# Antibody Fv design against a universal stress protein from Betaproteobacteria

Target sequence: MRKVLVPIDGSENALRALKYAIAQRDVCREPPHLVLVNVQAPIVSGAVKMFLAREQLDDFYGEEGEAALAPARDVAAASGLAMEHHILVGDPAETIAKMAREQACDLIVMGTRGLGTVTGVLLGSVATKVIHLSDRPVLLVK

Starting Fv, numbered sequentially along each chain: VH: EVQLVESGGGLMRPGGSLKLSCAASGFSSSLYLMSWVRQTPEKRLEWVAYIISRGLFKYYADTEKGRFTISRDNAKNTLYLQLSSLKIEDTAMYYCVRTELLELLGQYWGQGTSVTVSS VL: DIKMTQSPSSMYASLGERVTFTCKASQDINYFFSWFQQRPGKSPKTLIYRTYNLNDGVPSRFSGSGSGQDYSLTISSLEYEDMGVYFCLQASSRTFTFGGGTKLELK

Computed backbone of the complex, before any changes:
């Protein structure tokens, strides 16, 4: 079973990367097992920590992660491929690379840019850092 | 300017139902918490329920035992509280409270809407 | 649920005096504690959040303190506009609970 990690941040670029990974089912010996990952960057604002206890903060991360993942889960479910999804909190690039290693993923498929990427930038900061940190192949989708 | 306006209160008999609304305006943040808080005729404050920004997570005080439902309409920027199986003890002024966590940091209270349950 | 105990139910003070309100939680609430003021005929408003922090627009004569289970609110010099009822709230978990309130009256 070929495990393919697909980072999902709610951007159109992430959905394109997912659709590309799904399309490879028709040209590969093994159908992919999709591992969808949303990573929530830790909220470090003192004001937020002053109003929300840990439980409420975790619920906020879950709410944002579900919003980001939902369209991708729908696309993955419609494909009929085996799929799992995760919402994690941490530095995006480090968490993606760590997750790929710990889940023994064979490949990371991700967009070249994500949410908040400045117009005209060819490769976003998360993708750049994942390439540096990963010990797994990384496929970038435009 | 920021504004919270509650509506939908009224006079009801026990066993009735009401839907309270809270229209929010002047807020631009996506990171906030919304609550319903009620004040009884004895002037005690009771937290009733809260909902996080997008409405996925909702929490209720144990005292209403599943009779109330908090919800929101993102398109209308409106918070709701569905009161069902009303009891005399539910008589209170119901306040909408918004906690802003990014812009306009703080807690904002509406003016309240009155619910009276009597036979 | 975490119980919040406020006593006494009423206090009397003169203008210019230092006034201190207390509130006790039934368990450690790790500073997730707020104070609210309700003037006669008005909606409640938040004075202090997370034990020490003044809400926007709150005069500097108000201050908060406490830790663990024991929390207090102090008005350094009482003004006429400070009359009303003061409530505490814990928000350390997914359920929030208010204290019973302390009414501040002018001597």
């Amino acid at each position: 079973m070929r495990k393919v990690l697909v980072p999902i941040d709610g951007s159109e670029n992430a959905l394109r990367a997912l659709k590309y990974a799904i399309a490879q089912r028709d040209v590969c010996r093994e159908p992919p097992h999709l591992v969808l990952v949303n990573v929530q960057a830790p909220i470090v604002s003192g004001a937020v920590k002053m109003f929300l206890a840990r439980e409420q903060l975790d619920d906020f991360y879950g709410e944002e992660g579900e919003a980001a993942l939902a369209p991708a889960r729908d696309v993955a479910a419609a494909s009929g491929l085996a799929m799992e999804h995760h919402i994690l909190v941490g530095d995006p690039a480090e968490t993606i690379a760590k997750m790929a290693r710990e889940q023994a993923c064979d490949l990371i498929v991700m967009g070249t840019r994500g949410l908040g990427t400045v117009t005209g930038v060819l490769l976003g900061s998360v993708a750049t850092k994942v390439i540096h940190l990963s010990d797994r192949p990384v496929l970038l989708v435009k | 300017e920021v504004q919270l306006v509650e509506s939908g209160g009224g006079l009801m008999r026990p066993g009735g139902s009401l839907k309270l609304s809270c229209a929010a305006s002047g807020f631009s943040s996506s990171l906030y918490l919304m609550s319903w808080v009620r004040q009884t005729p004895e002037k005690r404050l009771e937290w009733v329920a809260y909902i996080i920004s997008r409405g996925l997570f909702k929490y209720y005080a144990d005292t209403e035992k599943g009779r109330f439902t908090i919800s929101r309409d993102n398109a209308k920027n409106t918070l709701y509280l569905q009161l069902s199986s009303l009891k005399i003890e539910d008589t209170a002024m119901y306040y909408c409270v918004r906690t802003e966590l990014l812009e306009l940091l703080g807690q904002y209270w509406g003016q309240g809407t009155s619910v009276t349950v009597s036979s | 649920d975490i119980k919040m105990t406020q006593s006494p139910s009423s206090m009397y003070a003169s203008l210019g005096e230092r006034v201190t309100f207390t509130c006790k939680a039934s368990q450690d609430i790790n500073y997730f504690f707020s104070w609210f003021q309700q003037r006669p005929g008005k909606s409640p408003k938040t004075l202090i959040y997370r034990t020490y922090n003044l809400n926007d627009g709150v005069p500097s004569r108000f201050s908060g303190s406490g830790s663990g289970q024991d929390y207090s609110l102090t008005i350094s010099s009482l003004e006429y506009e400070d009359m009303g009822v003061y409530f505490c709230l814990q928000a350390s978990s997914r359920t929030f609970t208010f204290g019973g309130g302390t009414k501040l009256e002018l001597k």

Every structure and binding outcome here is a prediction, and nothing has been measured.

Round 1. Heavy L33Y replaces a CDR-H1 leucine that only grazes target L52. The replacement is computed to be unfavorable, so the starting Fv remains the working design. No reliable pose emerges, perhaps because the larger ring lacks room.

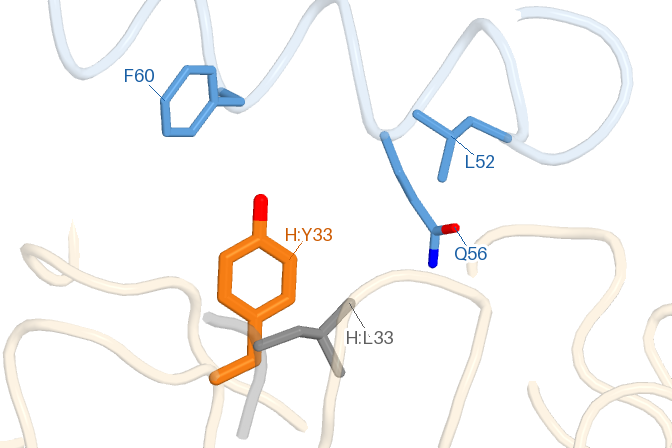
Heavy L33Y beside target L52, Q56 and F60, with the old side chain gray, the new one orange and target residues blue. Dashes in these pictures mark polar contacts in a single prediction; the text goes by what most predictions agree on, which may be fewer bonds.

Round 2. Light A91Q lengthens a CDR-L3 residue in faint contact with target A53 and Q56. The calculation favors it, and it enters the working design. The glutamine makes no closer contact, but heavy L102 now meets target I43 and light R50 hydrogen-bonds to the backbone of target M50, while light Y49 loses that methionine. The benefit is probably indirect.

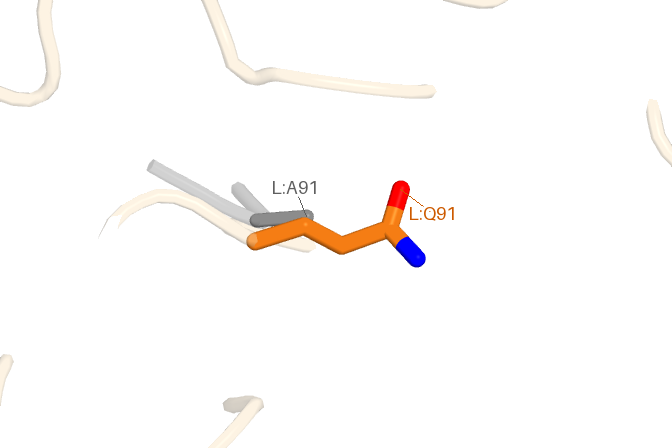
Light A91Q, with no target residue near enough to draw.

Round 3. Heavy I52N puts an amide in CDR-H2, where isoleucine rests against target D59, F60 and E63. It is strongly disfavored by the calculation and is dropped. The complex cannot be modelled with confidence, which suggests that this stretch of target helix needs a nonpolar partner here despite its acidic residues.

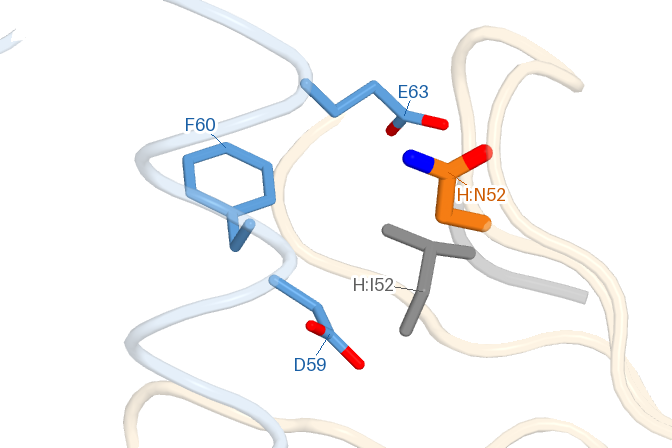
Heavy I52N overlaid on the earlier pose, with target D59, F60 and E63.

Round 4. Light R94N replaces a CDR-L3 arginine that lies against target E55 and forms a salt bridge with target D59. The computed effect is unfavorable, and the arginine stays. Asparagine merely brushes target Q56, and the pose shifts: heavy I52 loses target D59 and E63, and heavy S53 trades a hydrogen bond to target E63 for contact with target F60. The charge pair likely helps position the Fv.

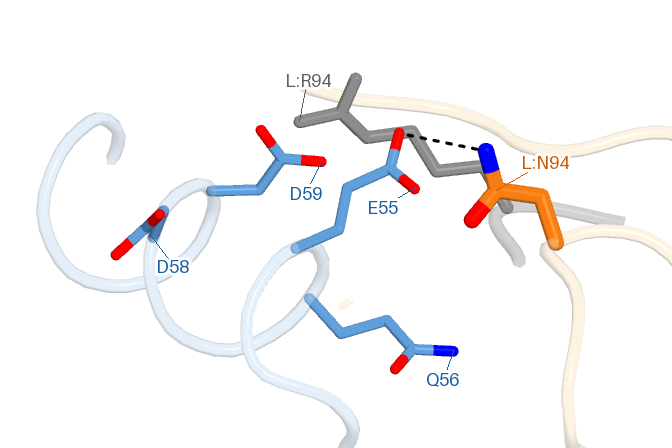
Light R94N with target E55, Q56, D58 and D59.

Round 5. Heavy L56N alters a CDR-H2 leucine that contacts target E63 and E66 and hydrogen-bonds to the former through its backbone. The calculation strongly disfavors it, leaving the working design unchanged. No dependable pose is found. Leucine may cover the nonpolar stems of the glutamates in a way that asparagine cannot.

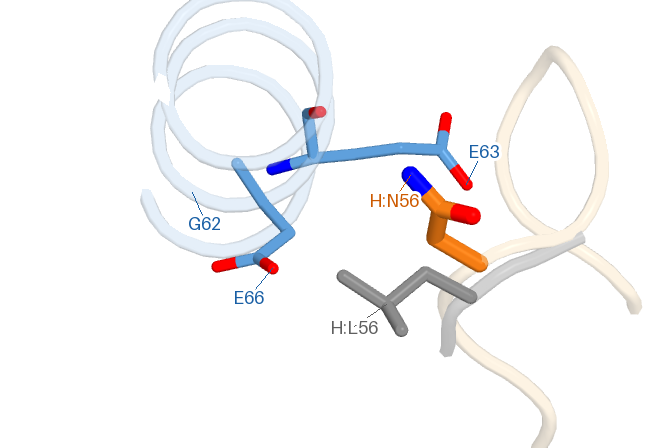
Heavy L56N overlaid on the earlier pose, with target G62, E63 and E66.

Round 6. Heavy L101D/light R50K changes CDR-H3 and CDR-L2. The leucine touches target L52 and L57, while the arginine lies against target M50 and F51 and hydrogen-bonds to the methionine's backbone. The pair is computed to be highly unfavorable and is discarded. The pose is uncertain. Burying a carboxylate among leucines or losing the arginine's broad polar tip could be responsible, but neither replacement is tested alone.

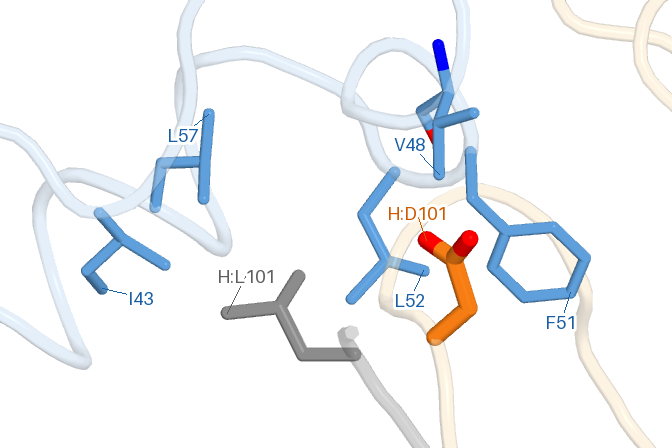
Heavy L101D overlaid on the earlier pose, with target I43, V48, F51, L52 and L57.

Round 7. Light F32R exchanges a CDR-L1 ring that sits on target L52 and A53 for a charged side chain. It is heavily disfavored by the calculation, so phenylalanine remains. The Fv has no reliable placement, plausibly because these nonpolar loop residues offer the charge no partner.

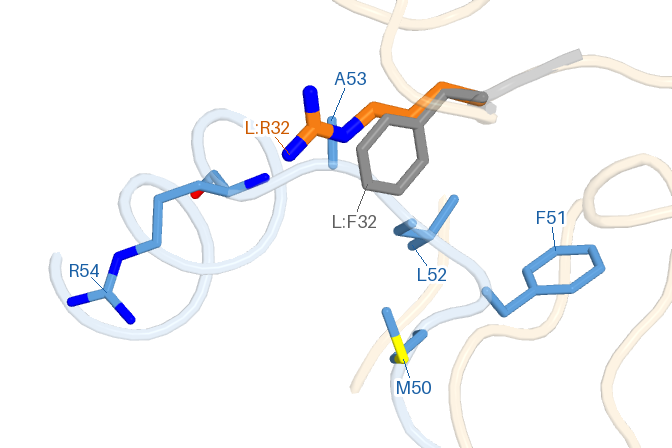
Light F32R overlaid on the earlier pose, with target M50 through R54.

Round 8. Heavy Y50S shortens a CDR-H2 residue that hydrogen-bonds to target Q56. This is computed to be very unfavorable and is not kept. Serine makes no stable target contact, presumably for lack of reach. Heavy I52 gains contact with target Q56, but heavy L102 leaves target I43, and the hydrogen bonds from heavy S53 to target E63 and light R50 to target M50 disappear.

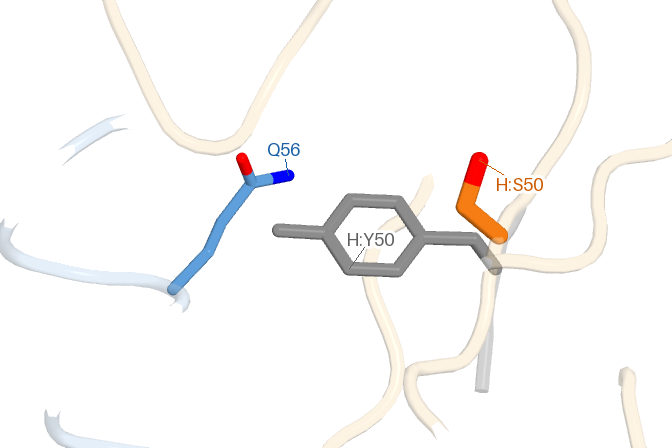
Heavy Y50S with target Q56.

Round 9. Heavy R54L/L56F changes two CDR-H2 residues whose backbones hydrogen-bond to target E63. The arginine runs along target E63, E64 and A67, with a salt bridge to E64, and the leucine touches target E63 and E66. The calculation strongly disfavors the pair, and neither is retained. No trustworthy pose results. The lost charge is a possible cause, though this round cannot separate the two replacements.

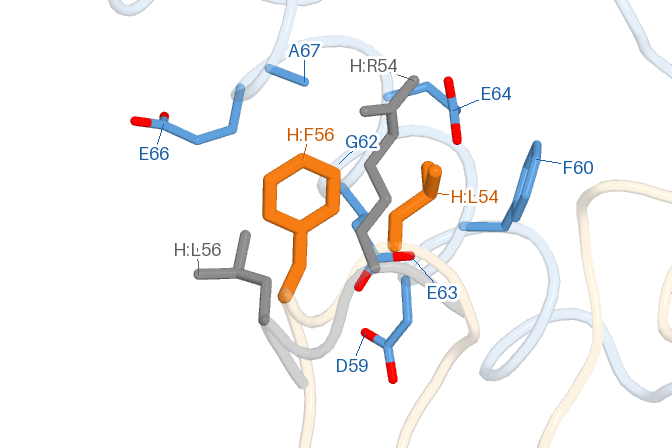
Heavy R54L/L56F overlaid on the earlier pose, with target residues including E63, E64, E66 and A67.

Round 10. Heavy R54Y substitutes a ring for the arginine paired with target E64. The computed result is highly unfavorable, and the working design stands. The pose is again unresolved, suggesting that bulk and a hydroxyl do not make up for a positive charge.

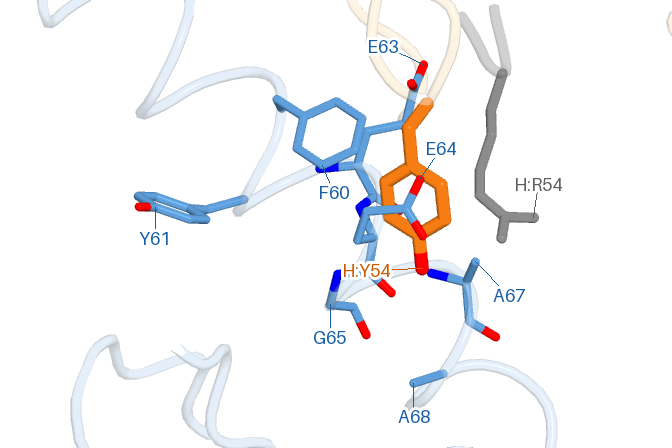
Heavy R54Y overlaid on the earlier pose, with target residues including F60, E63, E64 and A67.

Round 11. Heavy L56F, now alone, replaces the leucine against target E63 and E66. It is disfavored by the calculation, though less than the round 9 pair, and is dropped. Phenylalanine keeps both contacts and the backbone hydrogen bond, while heavy L102 loses target I43. A nonpolar ring seems better tolerated than asparagine, but the local contacts do not explain the preference for leucine.

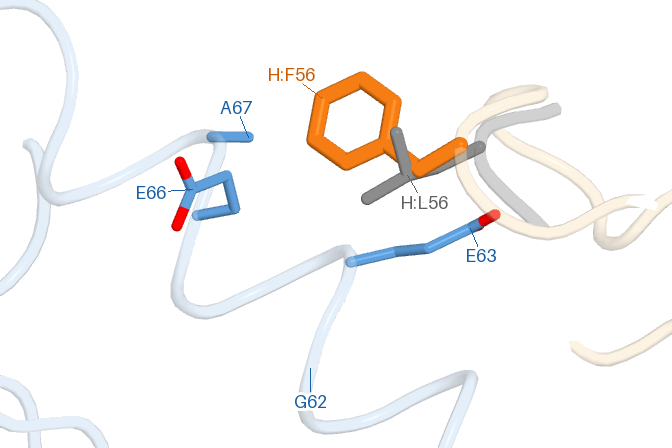
Heavy L56F with target G62, E63, E66 and A67.

Round 12. Heavy L31D places an acid in CDR-H1, where leucine contacts target I43 and F60. The calculation finds it very unfavorable, so leucine is kept. No binding arrangement is predicted with confidence. A carboxylate is probably costly to bury against these hydrophobic residues, especially near an acidic helix.

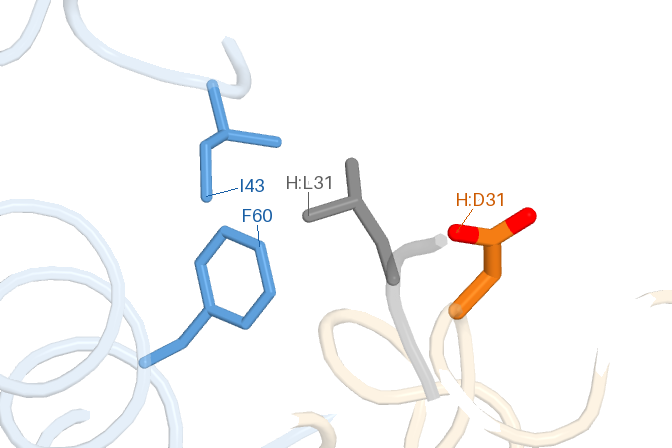
Heavy L31D overlaid on the earlier pose, with target I43 and F60.

Round 13. Heavy I52L/light S93N changes the isoleucine against target D59, F60 and E63 and a CDR-L3 serine whose backbone hydrogen-bonds to target Q56. The pair is computed to be favorable, and both join the working design. Heavy L52 contacts target D59 and E63, and light N93 preserves the backbone bond. As the pose shifts, the heavy F57 backbone bonds to target E63, heavy L101 moves from target L52 to Q56, and heavy L104 reaches target A53. The hydrogen bonds from heavy S53 to target E63 and light R50 to target M50 are lost. The new seating may explain the gain, which cannot be assigned to either replacement alone.

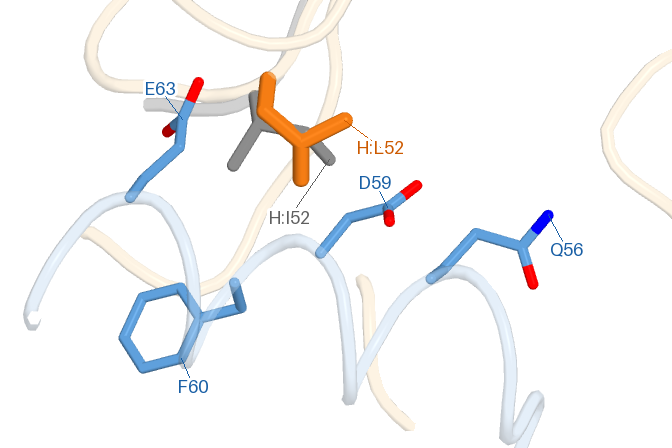
Heavy I52L with target Q56, D59, F60 and E63.

Round 14. Heavy G106F adds a ring at a CDR-H3 position with no lasting target contact. It is favored by the calculation and carried forward. Phenylalanine has no lasting contact either, and light F32 loses a contact with target F51. The contacts do not account for the gain, although the ring might steady the loop.

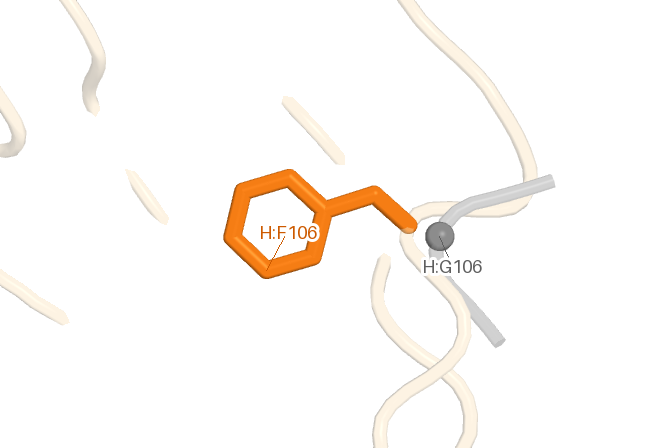
Heavy G106F, with no target residue near enough to draw.

Round 15. Heavy R54N puts a short, neutral amide in place of the arginine spanning target E63, E64 and A67. The calculation strongly disfavors it, and arginine stays. As with every variant lacking this arginine, no reliable pose is found, pointing to a need for its charge and reach.

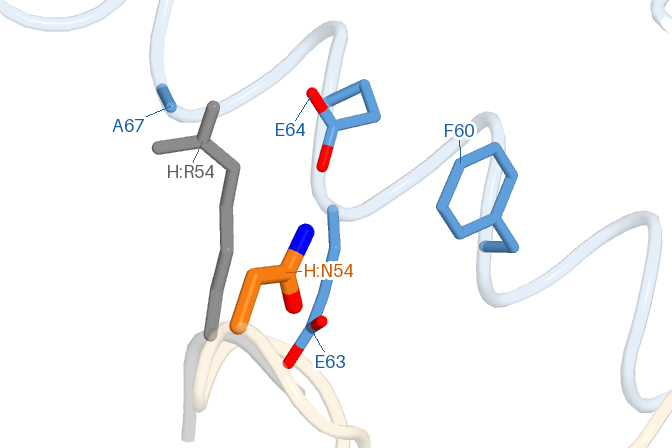
Heavy R54N overlaid on the earlier pose, with target F60, E63, E64 and A67.

The best design is that of round 14, carrying heavy I52L/G106F and light A91Q/S93N. It is computed to be far more favorable than the start, with a confidently predicted interface.

Final sequence: VH: EVQLVESGGGLMRPGGSLKLSCAASGFSSSLYLMSWVRQTPEKRLEWVAYILSRGLFKYYADTEKGRFTISRDNAKNTLYLQLSSLKIEDTAMYYCVRTELLELLFQYWGQGTSVTVSS VL: DIKMTQSPSSMYASLGERVTFTCKASQDINYFFSWFQQRPGKSPKTLIYRTYNLNDGVPSRFSGSGSGQDYSLTISSLEYEDMGVYFCLQQSNRTFTFGGGTKLELK

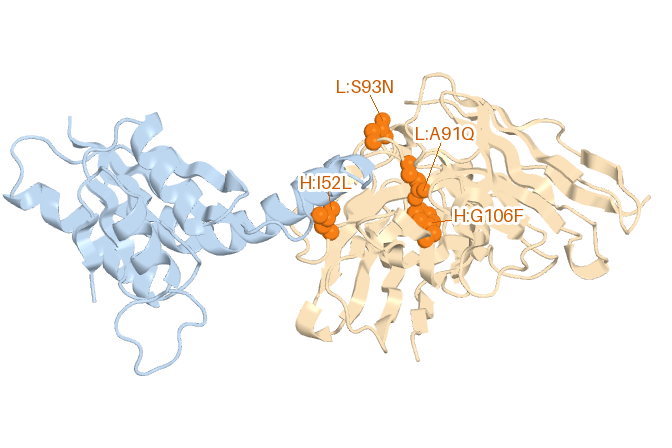
The final complex, with the target pale blue, the binder pale orange and side chains that differ from the start as orange spheres.

The predictions favor a binder that meets the target's acidic helix with both positive charge and nonpolar surface. Heavy R54 pairs with target E64, and light R94 with target E55 and D59. Aliphatic side chains suit heavy positions 52 and 56, in a loop whose backbone, from heavy 54 to 57, hydrogen-bonds to target E63. Heavy Y50 supplies the length to reach target Q56. Heavy F57 and Y59 also contact target D59, though no alternatives are tested.

Hydrophobic side chains are favored at heavy 31, against target I43 and F60, and at light 32, against target L52 and A53. Heavy L101, L102 and L104 add nearby packing, and light R50 bonds to the backbone of target F51. Light Q91 and heavy F106 are favored despite little or no direct contact. The predictions argue against charges at the hydrophobic contacts, neutral replacements for the salt-bridging arginines, small polar residues at heavy 50, 52 or 56, and aromatic rings in place of leucine at heavy 33 or 56.